# A helical minibinder against a Streptomyces chitin-binding type-2 domain-containing protein

Target sequence: MGARVLLRIGKGLAALAAGAVVALGTGAGPATAAEGSCAGGATGRLPRVQDQRFYVQCGGGIATVTACPPGQVYAPALQVCDLPGQVRPAVATLATAGPAKLNGLLFGVKNLSTTVRIADAPAGLDGVPVTFTTLGGRILCTAVTDQFGAARCDTPARLTIPLDEILRGYRANYAGIAGIYLPSAATAPVSLL

Starting binder, 63 residues: NEKERDKMLIIELKILLKKLYKGREEYKKSGDKSEDSIYNLKSIKENIKQIETYLEKLEKKLQ

Here is the predicted structure of the unmutated complex.
Amino acid sequence: MGARVLLRIGKGLAALAAGAVVALGTGAGPATAAEGSCAGGATGRLPRVQDQRFYVQCGGGIATVTACPPGQVYAPALQVCDLPGQVRPAVATLATAGPAKLNGLLFGVKNLSTTVRIADAPAGLDGVPVTFTTLGGRILCTAVTDQFGAARCDTPARLTIPLDEILRGYRANYAGIAGIYLPSAATAPVSLL
Amino acid sequence: NEKERDKMLIIELKILLKKLYKGREEYKKSGDKSEDSIYNLKSIKENIKQIETYLEKLEKKLQ
């Protein structure tokens, strides 16, 4: 994420304080702010996708953006700040998928659903895109997760996808964010009735 | 257990096909000439053909 304005601001943070805290606006679209959510009761540290010189501290359901010491960056899987040249493994994520149903006479699919969370913490990924596909990779629909990591969509009513392809089931796919969140996926059935 | 799954799929496809035949007839009877209604009727006809073809293949496979 080449938030170059953020790189220029990082040293001063004063520039961030100068209301260029556009930082909240610089990388922030709700759909692109892939933050692990404190809302589920997480108590530890979570990555801040927009700027790795900071991390999010959860406590009591409240998120506090916290700076690493000067010259350090946050290591997502290790939950510590460290020098930039060190190994910083991405955090594993876990996706689920719920059963979906063929929608009536025009062969849409209803209730393609997922949750996406950090694998070893009660922290749903808030505001991340999930792509629902056939098992062969054909795109069905895309949705954005809520504060608990849940997302759901229905396809348009008229799909042009072969019936036998739909009946094999579907996959919910989270692509991850390089260096921060590993990708994850899950499958579920599509029932006819 | 692939054979048992195919047998259940045949049953479910036949149920869906009955619904499609009913829907086709309801669209025909409505006389609705709207662009959407005409397109939906065409889509239902195409879906019927797809299911009939797939059922034929599945039933032949199980013979």

The site on this Streptomyces protein is mostly hydrophobic and mostly made of loops. It includes Leu102, a loop stretch from Leu105 to Phe107, the helical Leu163 and Leu167, and the C-terminal Leu192 and Leu193, along with a positively charged Arg158. The binder meets it with two helices. Helix 1 lies against the target's C terminus, Leu105 and Phe107, while helix 2 runs from Arg158 past the same loop to Leu163.

All structures and effects here come from computer prediction, and real binding may differ. Each variant is built on and compared with the reference, meaning the best design up to that point.

## Helix 2 at the target's Arg158

The first variant has lysine in place of Tyr39 and aspartate in place of Asn40. In the starting binder, Tyr39 rests against the target's Arg158, while Asn40 hydrogen-bonds to that arginine and touches Leu106. The pair of mutations is expected to raise affinity greatly. Lys39 still lies against Arg158, and Asp40 keeps the Leu106 contact while forming a salt bridge with the arginine. That charge pairing is the likely source of the gain, though neither mutation is tried alone. This variant becomes the reference.

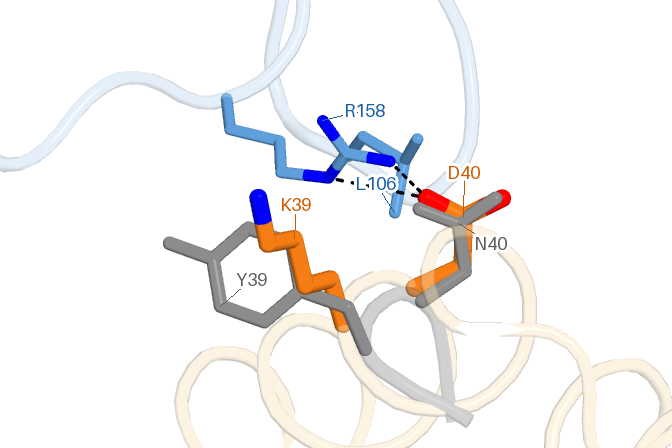
Lysine in place of Tyr39 and aspartate in place of Asn40 near the target's Leu106 and Arg158, with old side chains gray, new ones orange and target residues blue. The close-ups each come from a single predicted structure, whose polar contacts are dashed; the description keeps to bonds found in a majority of the models.

## Helix 1 and the hydrophobic patch

Aspartate goes in place of the binder's Glu12 and phenylalanine in place of Ile15, both of which touch the target's Leu193. In simulations of the complex, this variant is predicted to bind less favorably than the reference. Both new side chains still reach Leu193, so the contacts alone do not account for the decline.

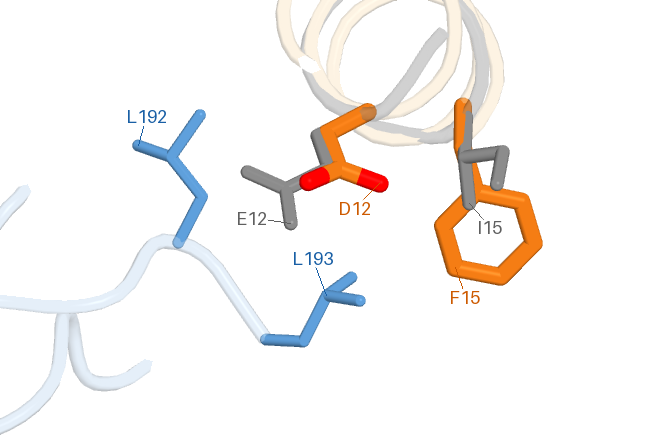
Aspartate in place of Glu12 and phenylalanine in place of Ile15, beside the target's Leu192 and Leu193.

Isoleucine goes in place of both Leu16, which lies on the target's Phe107, and Leu55, which has no lasting contact with the target. Predicted affinity declines. Ile16 keeps Phe107 and adds Leu193, and Ile55 stays out of the interface. Isoleucine branches close to the backbone and favors helices less than leucine does, which may outweigh the added contact.

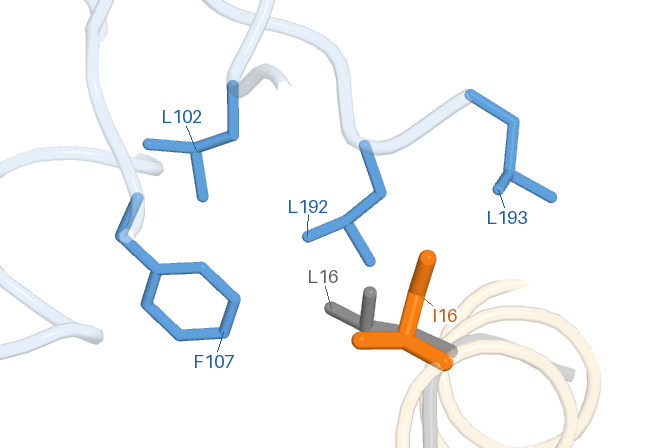
Isoleucine in place of Leu16, with the target's Leu102, Phe107, Leu192 and Leu193.

Another variant puts phenylalanine in place of both Leu16, on the target's Phe107, and Tyr54, on its Leu163 and Leu167. The model suggests that this leaves the binder holding the target less tightly. Phe16 reaches Leu102 and Leu192 as well as Phe107, while Phe54 keeps Leu163 but trades Leu167 for Asp164. Either a crowded ring at 16 or the altered packing at 54 could be responsible.

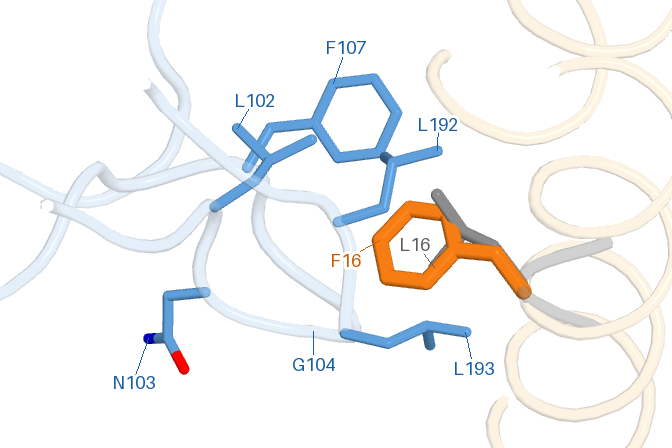
Phenylalanine in place of Leu16, among target residues including Leu102, Phe107 and Leu192.

Glutamate in place of Lys19 comes with threonine in place of Ile51. The lysine only grazes the target's Leu105 and Leu193, whereas the isoleucine sits against Phe107 and Leu163. In the prediction, the pair seems to enhance affinity. Glu19 just brushes Leu105, and Thr51 touches the isoleucine's partners only lightly. The binder's Glu12 and Leu16 gain contact with the target's Leu192, while Tyr54 loses Leu167. Helix 1 may be settling more closely, but the cause is unclear. Both mutations join the reference.

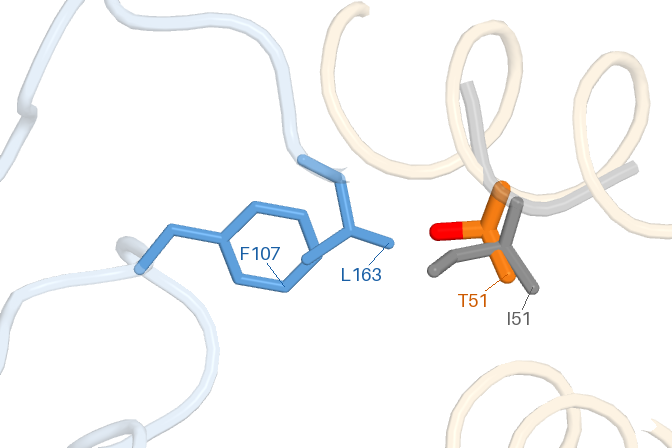
Threonine in place of Ile51, next to the target's Phe107 and Leu163.

Serine in place of Leu16 is combined with tryptophan in place of Asp40. The leucine lies on the target's Phe107 and Leu192, and the aspartate touches Leu106 and pairs with Arg158. These mutations are expected to lower affinity sharply. The model cannot place the binder reliably, plausibly because a hydrophobic contact and the salt bridge are removed together.

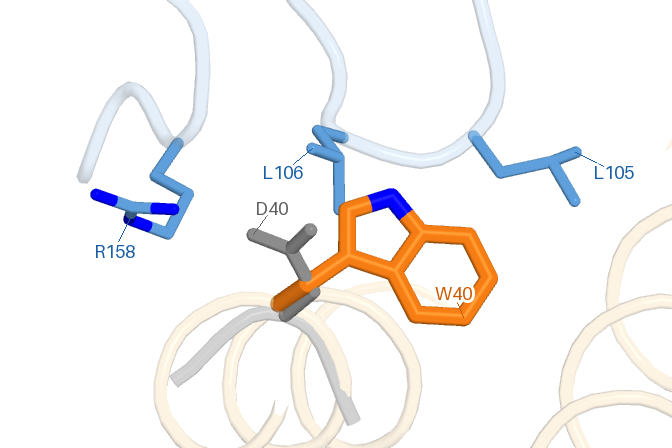
Tryptophan in place of Asp40, overlaid on the reference pose with the target's Leu105, Leu106 and Arg158.

Tyrosine goes in place of Leu9, which skims the target's Leu167 and Leu192, and histidine in place of Glu12, which lies on Leu192 and Leu193. In the modelled complex, the variant binds far less favorably than the reference. Tyr9 remains peripheral, also brushing Val190, and His12 keeps both leucines, but the binder's Leu16 loses Leu192. The rings may disturb how helix 1 sits, although the contacts change little for so large a drop.

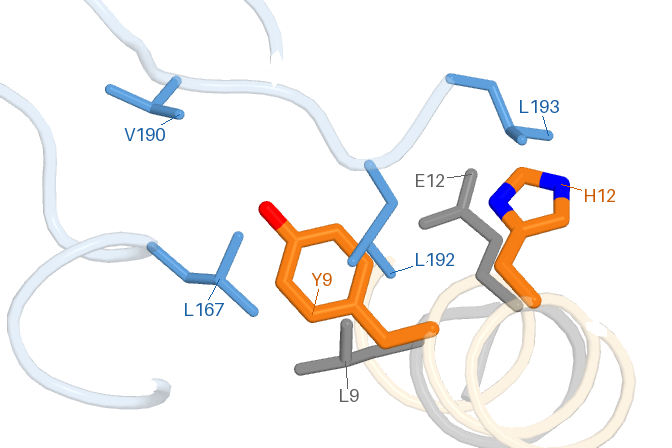
Tyrosine in place of Leu9 and histidine in place of Glu12, with the target's Leu167, Val190, Leu192 and Leu193.

## Along the target's Leu105 to Phe107 loop

Serine in place of Asp40 comes with phenylalanine in place of Asn47. Asp40 touches the target's Leu106 and pairs with Arg158, while Asn47 hydrogen-bonds to the backbone of Leu105 and rests on Phe107. Computed affinity declines steeply. Ser40 hydrogen-bonds to Arg158, Phe47 meets Phe107 and Leu163, and the binder shifts. Its Asp36 takes over the salt bridge, but Leu16 loses Phe107 and Leu192, and Leu20 loses Leu105. The new contacts apparently cannot make up for the lost backbone bond and helix 1 packing.

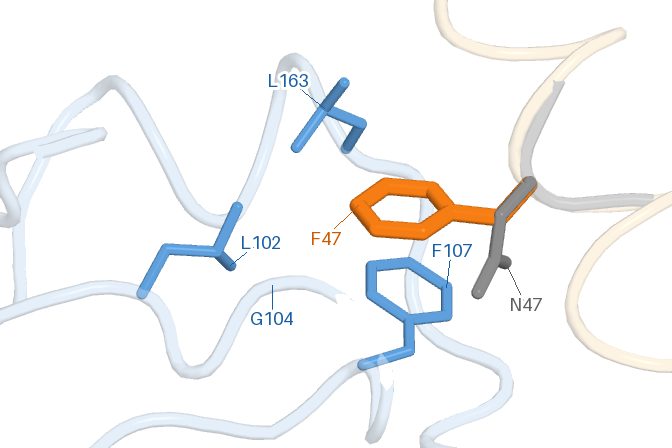
Phenylalanine in place of Asn47, with the earlier binder overlaid on the new pose near the target's Leu102, Phe107 and Leu163.

Methionine goes in place of Ile44, which lies on the target's Leu105 and Leu106, and arginine in place of Asn47, the partner of the Leu105 backbone. This probably leaves the binder holding much less tightly, according to the model. Met44 only grazes Leu105, and Arg47 bonds to the backbone of the target's Leu159 instead. The binder's Gln50 also loses its hydrogen bond to Leu163, and Leu20 loses Phe107. The longer side chains appear to fit this loop poorly.

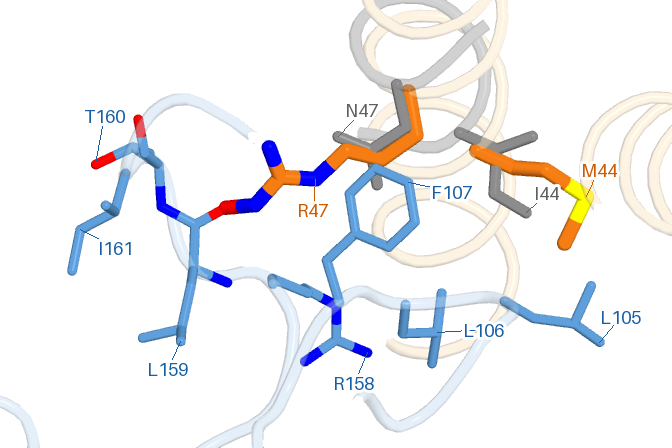
Methionine in place of Ile44 and arginine in place of Asn47, with the target's Leu105 to Phe107 and Arg158 to Ile161.

Methionine in place of Glu19, which just brushes the target's Leu105, is paired with tyrosine in place of Ile44, which sits on Leu105 and Leu106. The pair seems to diminish modelled affinity greatly. No dependable arrangement of the complex emerges. Tyrosine may be too bulky against the loop, though the mutation at 19 could contribute.

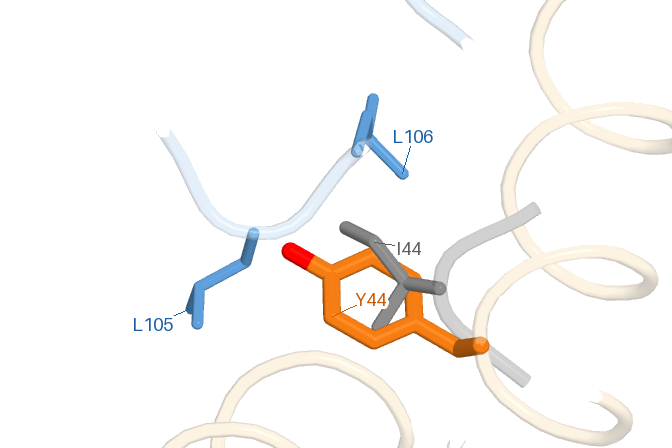
Tyrosine in place of Ile44, beside the target's Leu105 and Leu106.

## From the target's C terminus to Leu163

Isoleucine goes in place of the binder's Glu12, which lies against the target's Leu192 and Leu193. This single mutation is expected to raise affinity. Ile12 touches the same leucines, and a hydrocarbon side chain probably suits them better than a carboxylate, which is costly to shield from water. The binder's Leu16 moves from Leu192 to Leu102, and Asp36 and Asp40 settle against Arg158 as the like-charged Lys39 leaves it. Ile12 is carried into the reference.

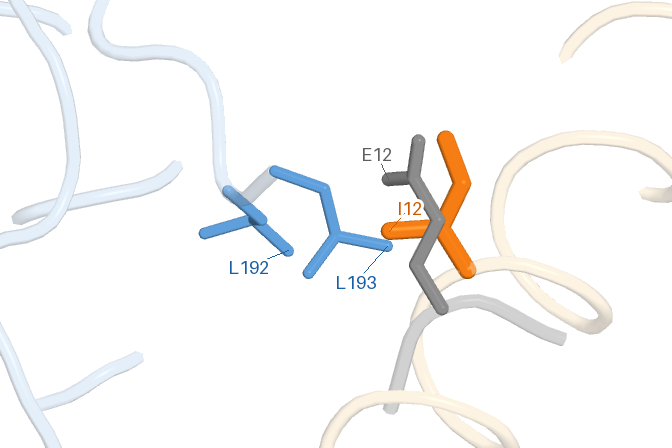
Isoleucine in place of Glu12, with the target's Leu192 and Leu193.

Phenylalanine in place of Leu20 accompanies isoleucine in place of Asn47. Both original residues contact the target's Leu105 and Phe107, the asparagine through its backbone hydrogen bond to Leu105. Simulations predict that this variant binds far less favorably than the reference. Its position on the target is uncertain. Isoleucine's side chain cannot form the hydrogen bond, and the ring at 20 may crowd the same loop.

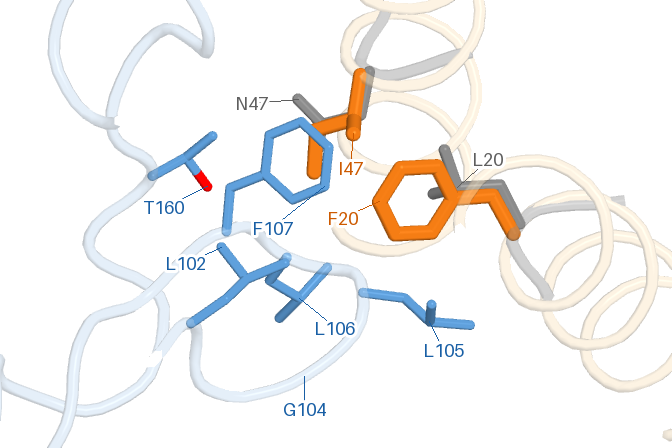
Phenylalanine in place of Leu20 and isoleucine in place of Asn47, overlaid on the reference pose near the target's Leu105, Leu106 and Phe107.

Serine goes in place of the binder's Gln50, which hydrogen-bonds to the backbone of the target's Leu163. Predicted affinity falls sharply. Ser50 makes the same bond and the binder's Tyr54 gains Asp164, but Ile15 loses Leu193 and Asp40 rests less closely on Arg158. Keeping the bond with a shorter side chain may pull the binder out of its preferred position.

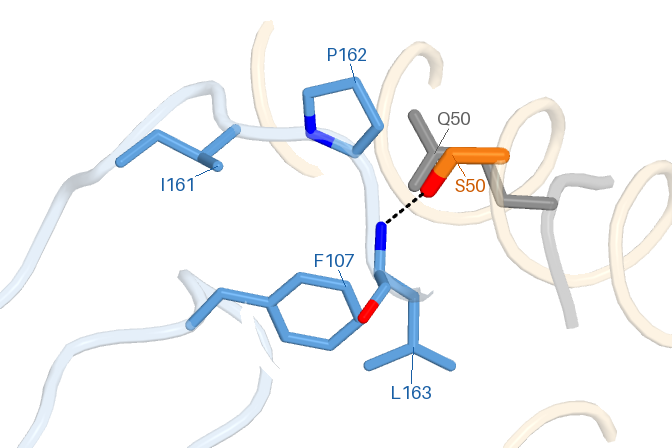
Serine in place of Gln50, with the target's Phe107, Ile161, Pro162 and Leu163.

## Around Arg158 and across the central loop

Asparagine in place of Asp40, the salt-bridge partner of the target's Arg158, comes with glutamate in place of Gln50, which bonds to the Leu163 backbone. By the model's estimate, these leave the binder holding far less tightly. The complex has no well-defined pose. Both mutations preserve shape but alter charge, so the likely causes are the missing salt bridge and a new negative charge near the target's Asp164.

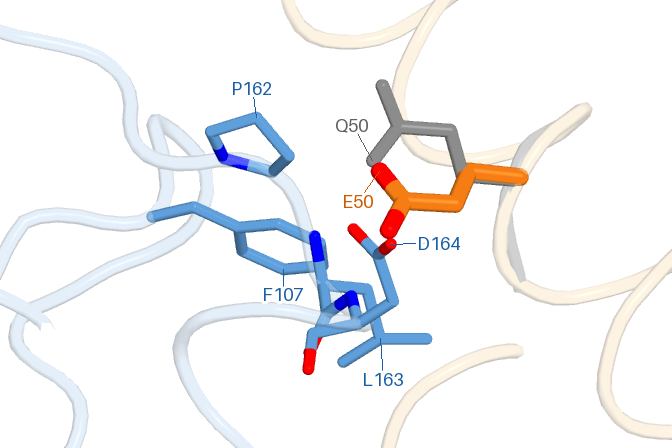
Glutamate in place of Gln50, overlaid on the reference pose with the target's Phe107, Pro162, Leu163 and Asp164.

Leucine goes in place of both Ile15, on the target's Leu193, and Asp40, on its Leu106 and Arg158. The combination seems to diminish computed affinity severely. The model finds no convincing placement for the binder. The mutation at 15 is chemically mild, so losing the charge at 40 is the likelier cause.

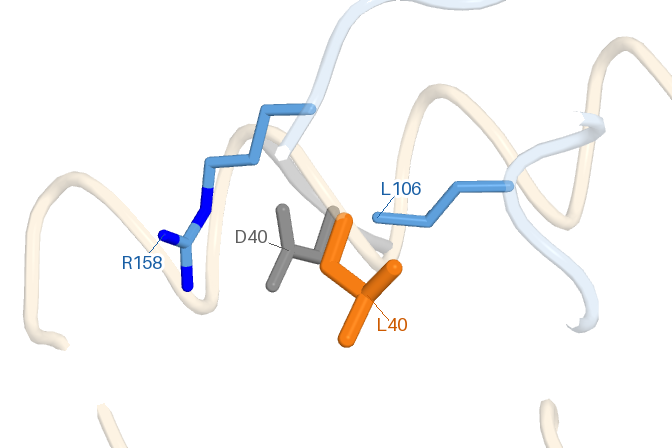
Leucine in place of Asp40, overlaid on the reference pose with the target's Leu106 and Arg158.

Methionine in place of Leu16 is paired with arginine in place of Leu20. These leucines flank the target's Phe107, with Leu16 also touching Leu102 and Leu20 touching Leu105. The mutations are expected to lower affinity greatly. The binding pose cannot be established, perhaps because arginine brings a charge into a hydrophobic cluster.

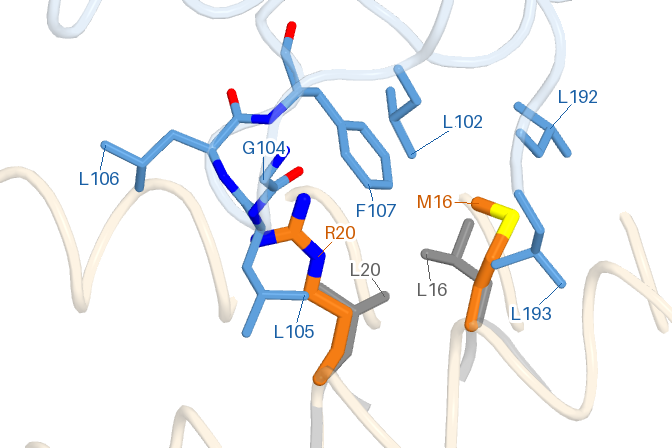
Methionine in place of Leu16 and arginine in place of Leu20, overlaid on the reference pose near the target's Leu102, Leu105 and Phe107.

Asparagine goes in place of both Asp36, which rests on the target's Arg158, and Asp40, which forms the salt bridge with it. In the computed complex, the variant binds much less favorably than the reference. Both asparagines hydrogen-bond to Arg158, and the binder's Lys39 and Ser43 also touch it. Farther away, Gln50 gains Pro162, but Ile12 loses Leu193, Leu16 loses Leu102 and Tyr54 loses Leu167. Since the side chains barely change shape, the result suggests that neutral hydrogen bonds cannot stand in for negative charge here.

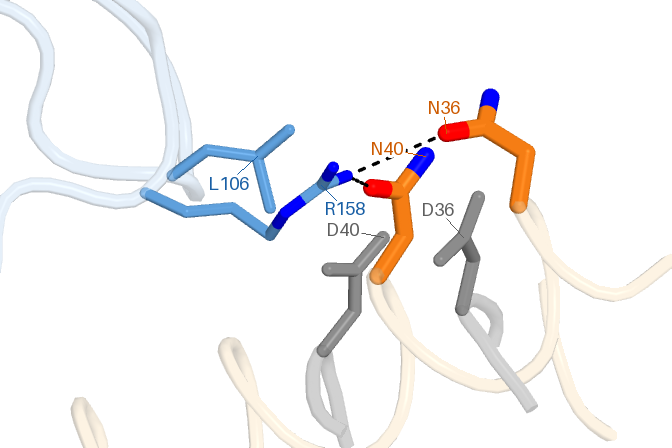
Asparagine in place of Asp36 and Asp40, with the target's Leu106 and Arg158.

Threonine goes in place of the binder's Ser43, which lightly touches the target's Leu106 and Thr160. Predicted affinity holds roughly steady. Thr43 sits more firmly on both residues, while Asp40 loses some packing against Arg158, and the two effects may cancel. The reference keeps its serine.

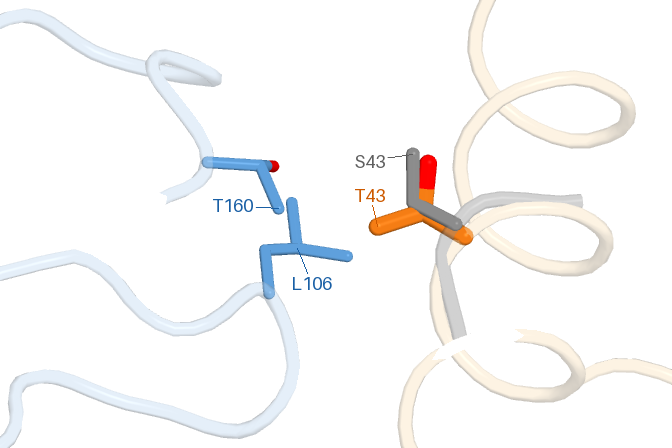
Threonine in place of Ser43, with the target's Leu106 and Thr160.

## The interface as a whole

The best design overall carries Ile12, Glu19, Lys39, Asp40 and Thr51. It is predicted to bind far better than the starting binder, with a confidently modelled interface.

Final binder sequence: NEKERDKMLIIILKILLKELYKGREEYKKSGDKSEDSIKDLKSIKENIKQTETYLEKLEKKLQ

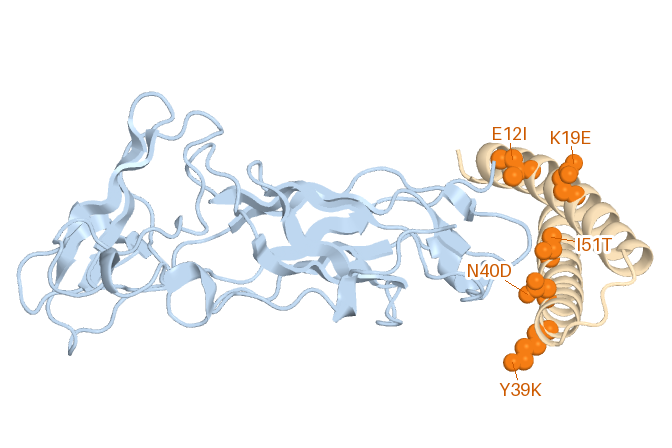
The whole final complex, with the target pale blue, the binder pale orange and side chains that differ from the start as orange spheres.

The predictions favor medium-sized aliphatic side chains over the target's hydrophobic patch. The binder's Ile12 and Ile15 cover the C-terminal leucines, Leu16 and Leu20 flank Phe107, and Ile44 lies on Leu105 and Leu106. Thr51 and Tyr54 complete the surface at Leu163 and Leu167.

They also favor specific polar anchors: Asp40, supported by Asp36, opposite the target's Arg158, Asn47 at the Leu105 backbone, and Gln50 at the Leu163 backbone. The binder's position 43 accepts serine or threonine.

The models argue against removing the negative charge at 40, replacing Asn47, shortening Gln50, or putting aromatic rings or arginine where the aliphatic residues sit. Most of these warnings come from paired mutations, so they are less certain for any one position, and only the effects at 12, 43 and 50 are seen in isolation.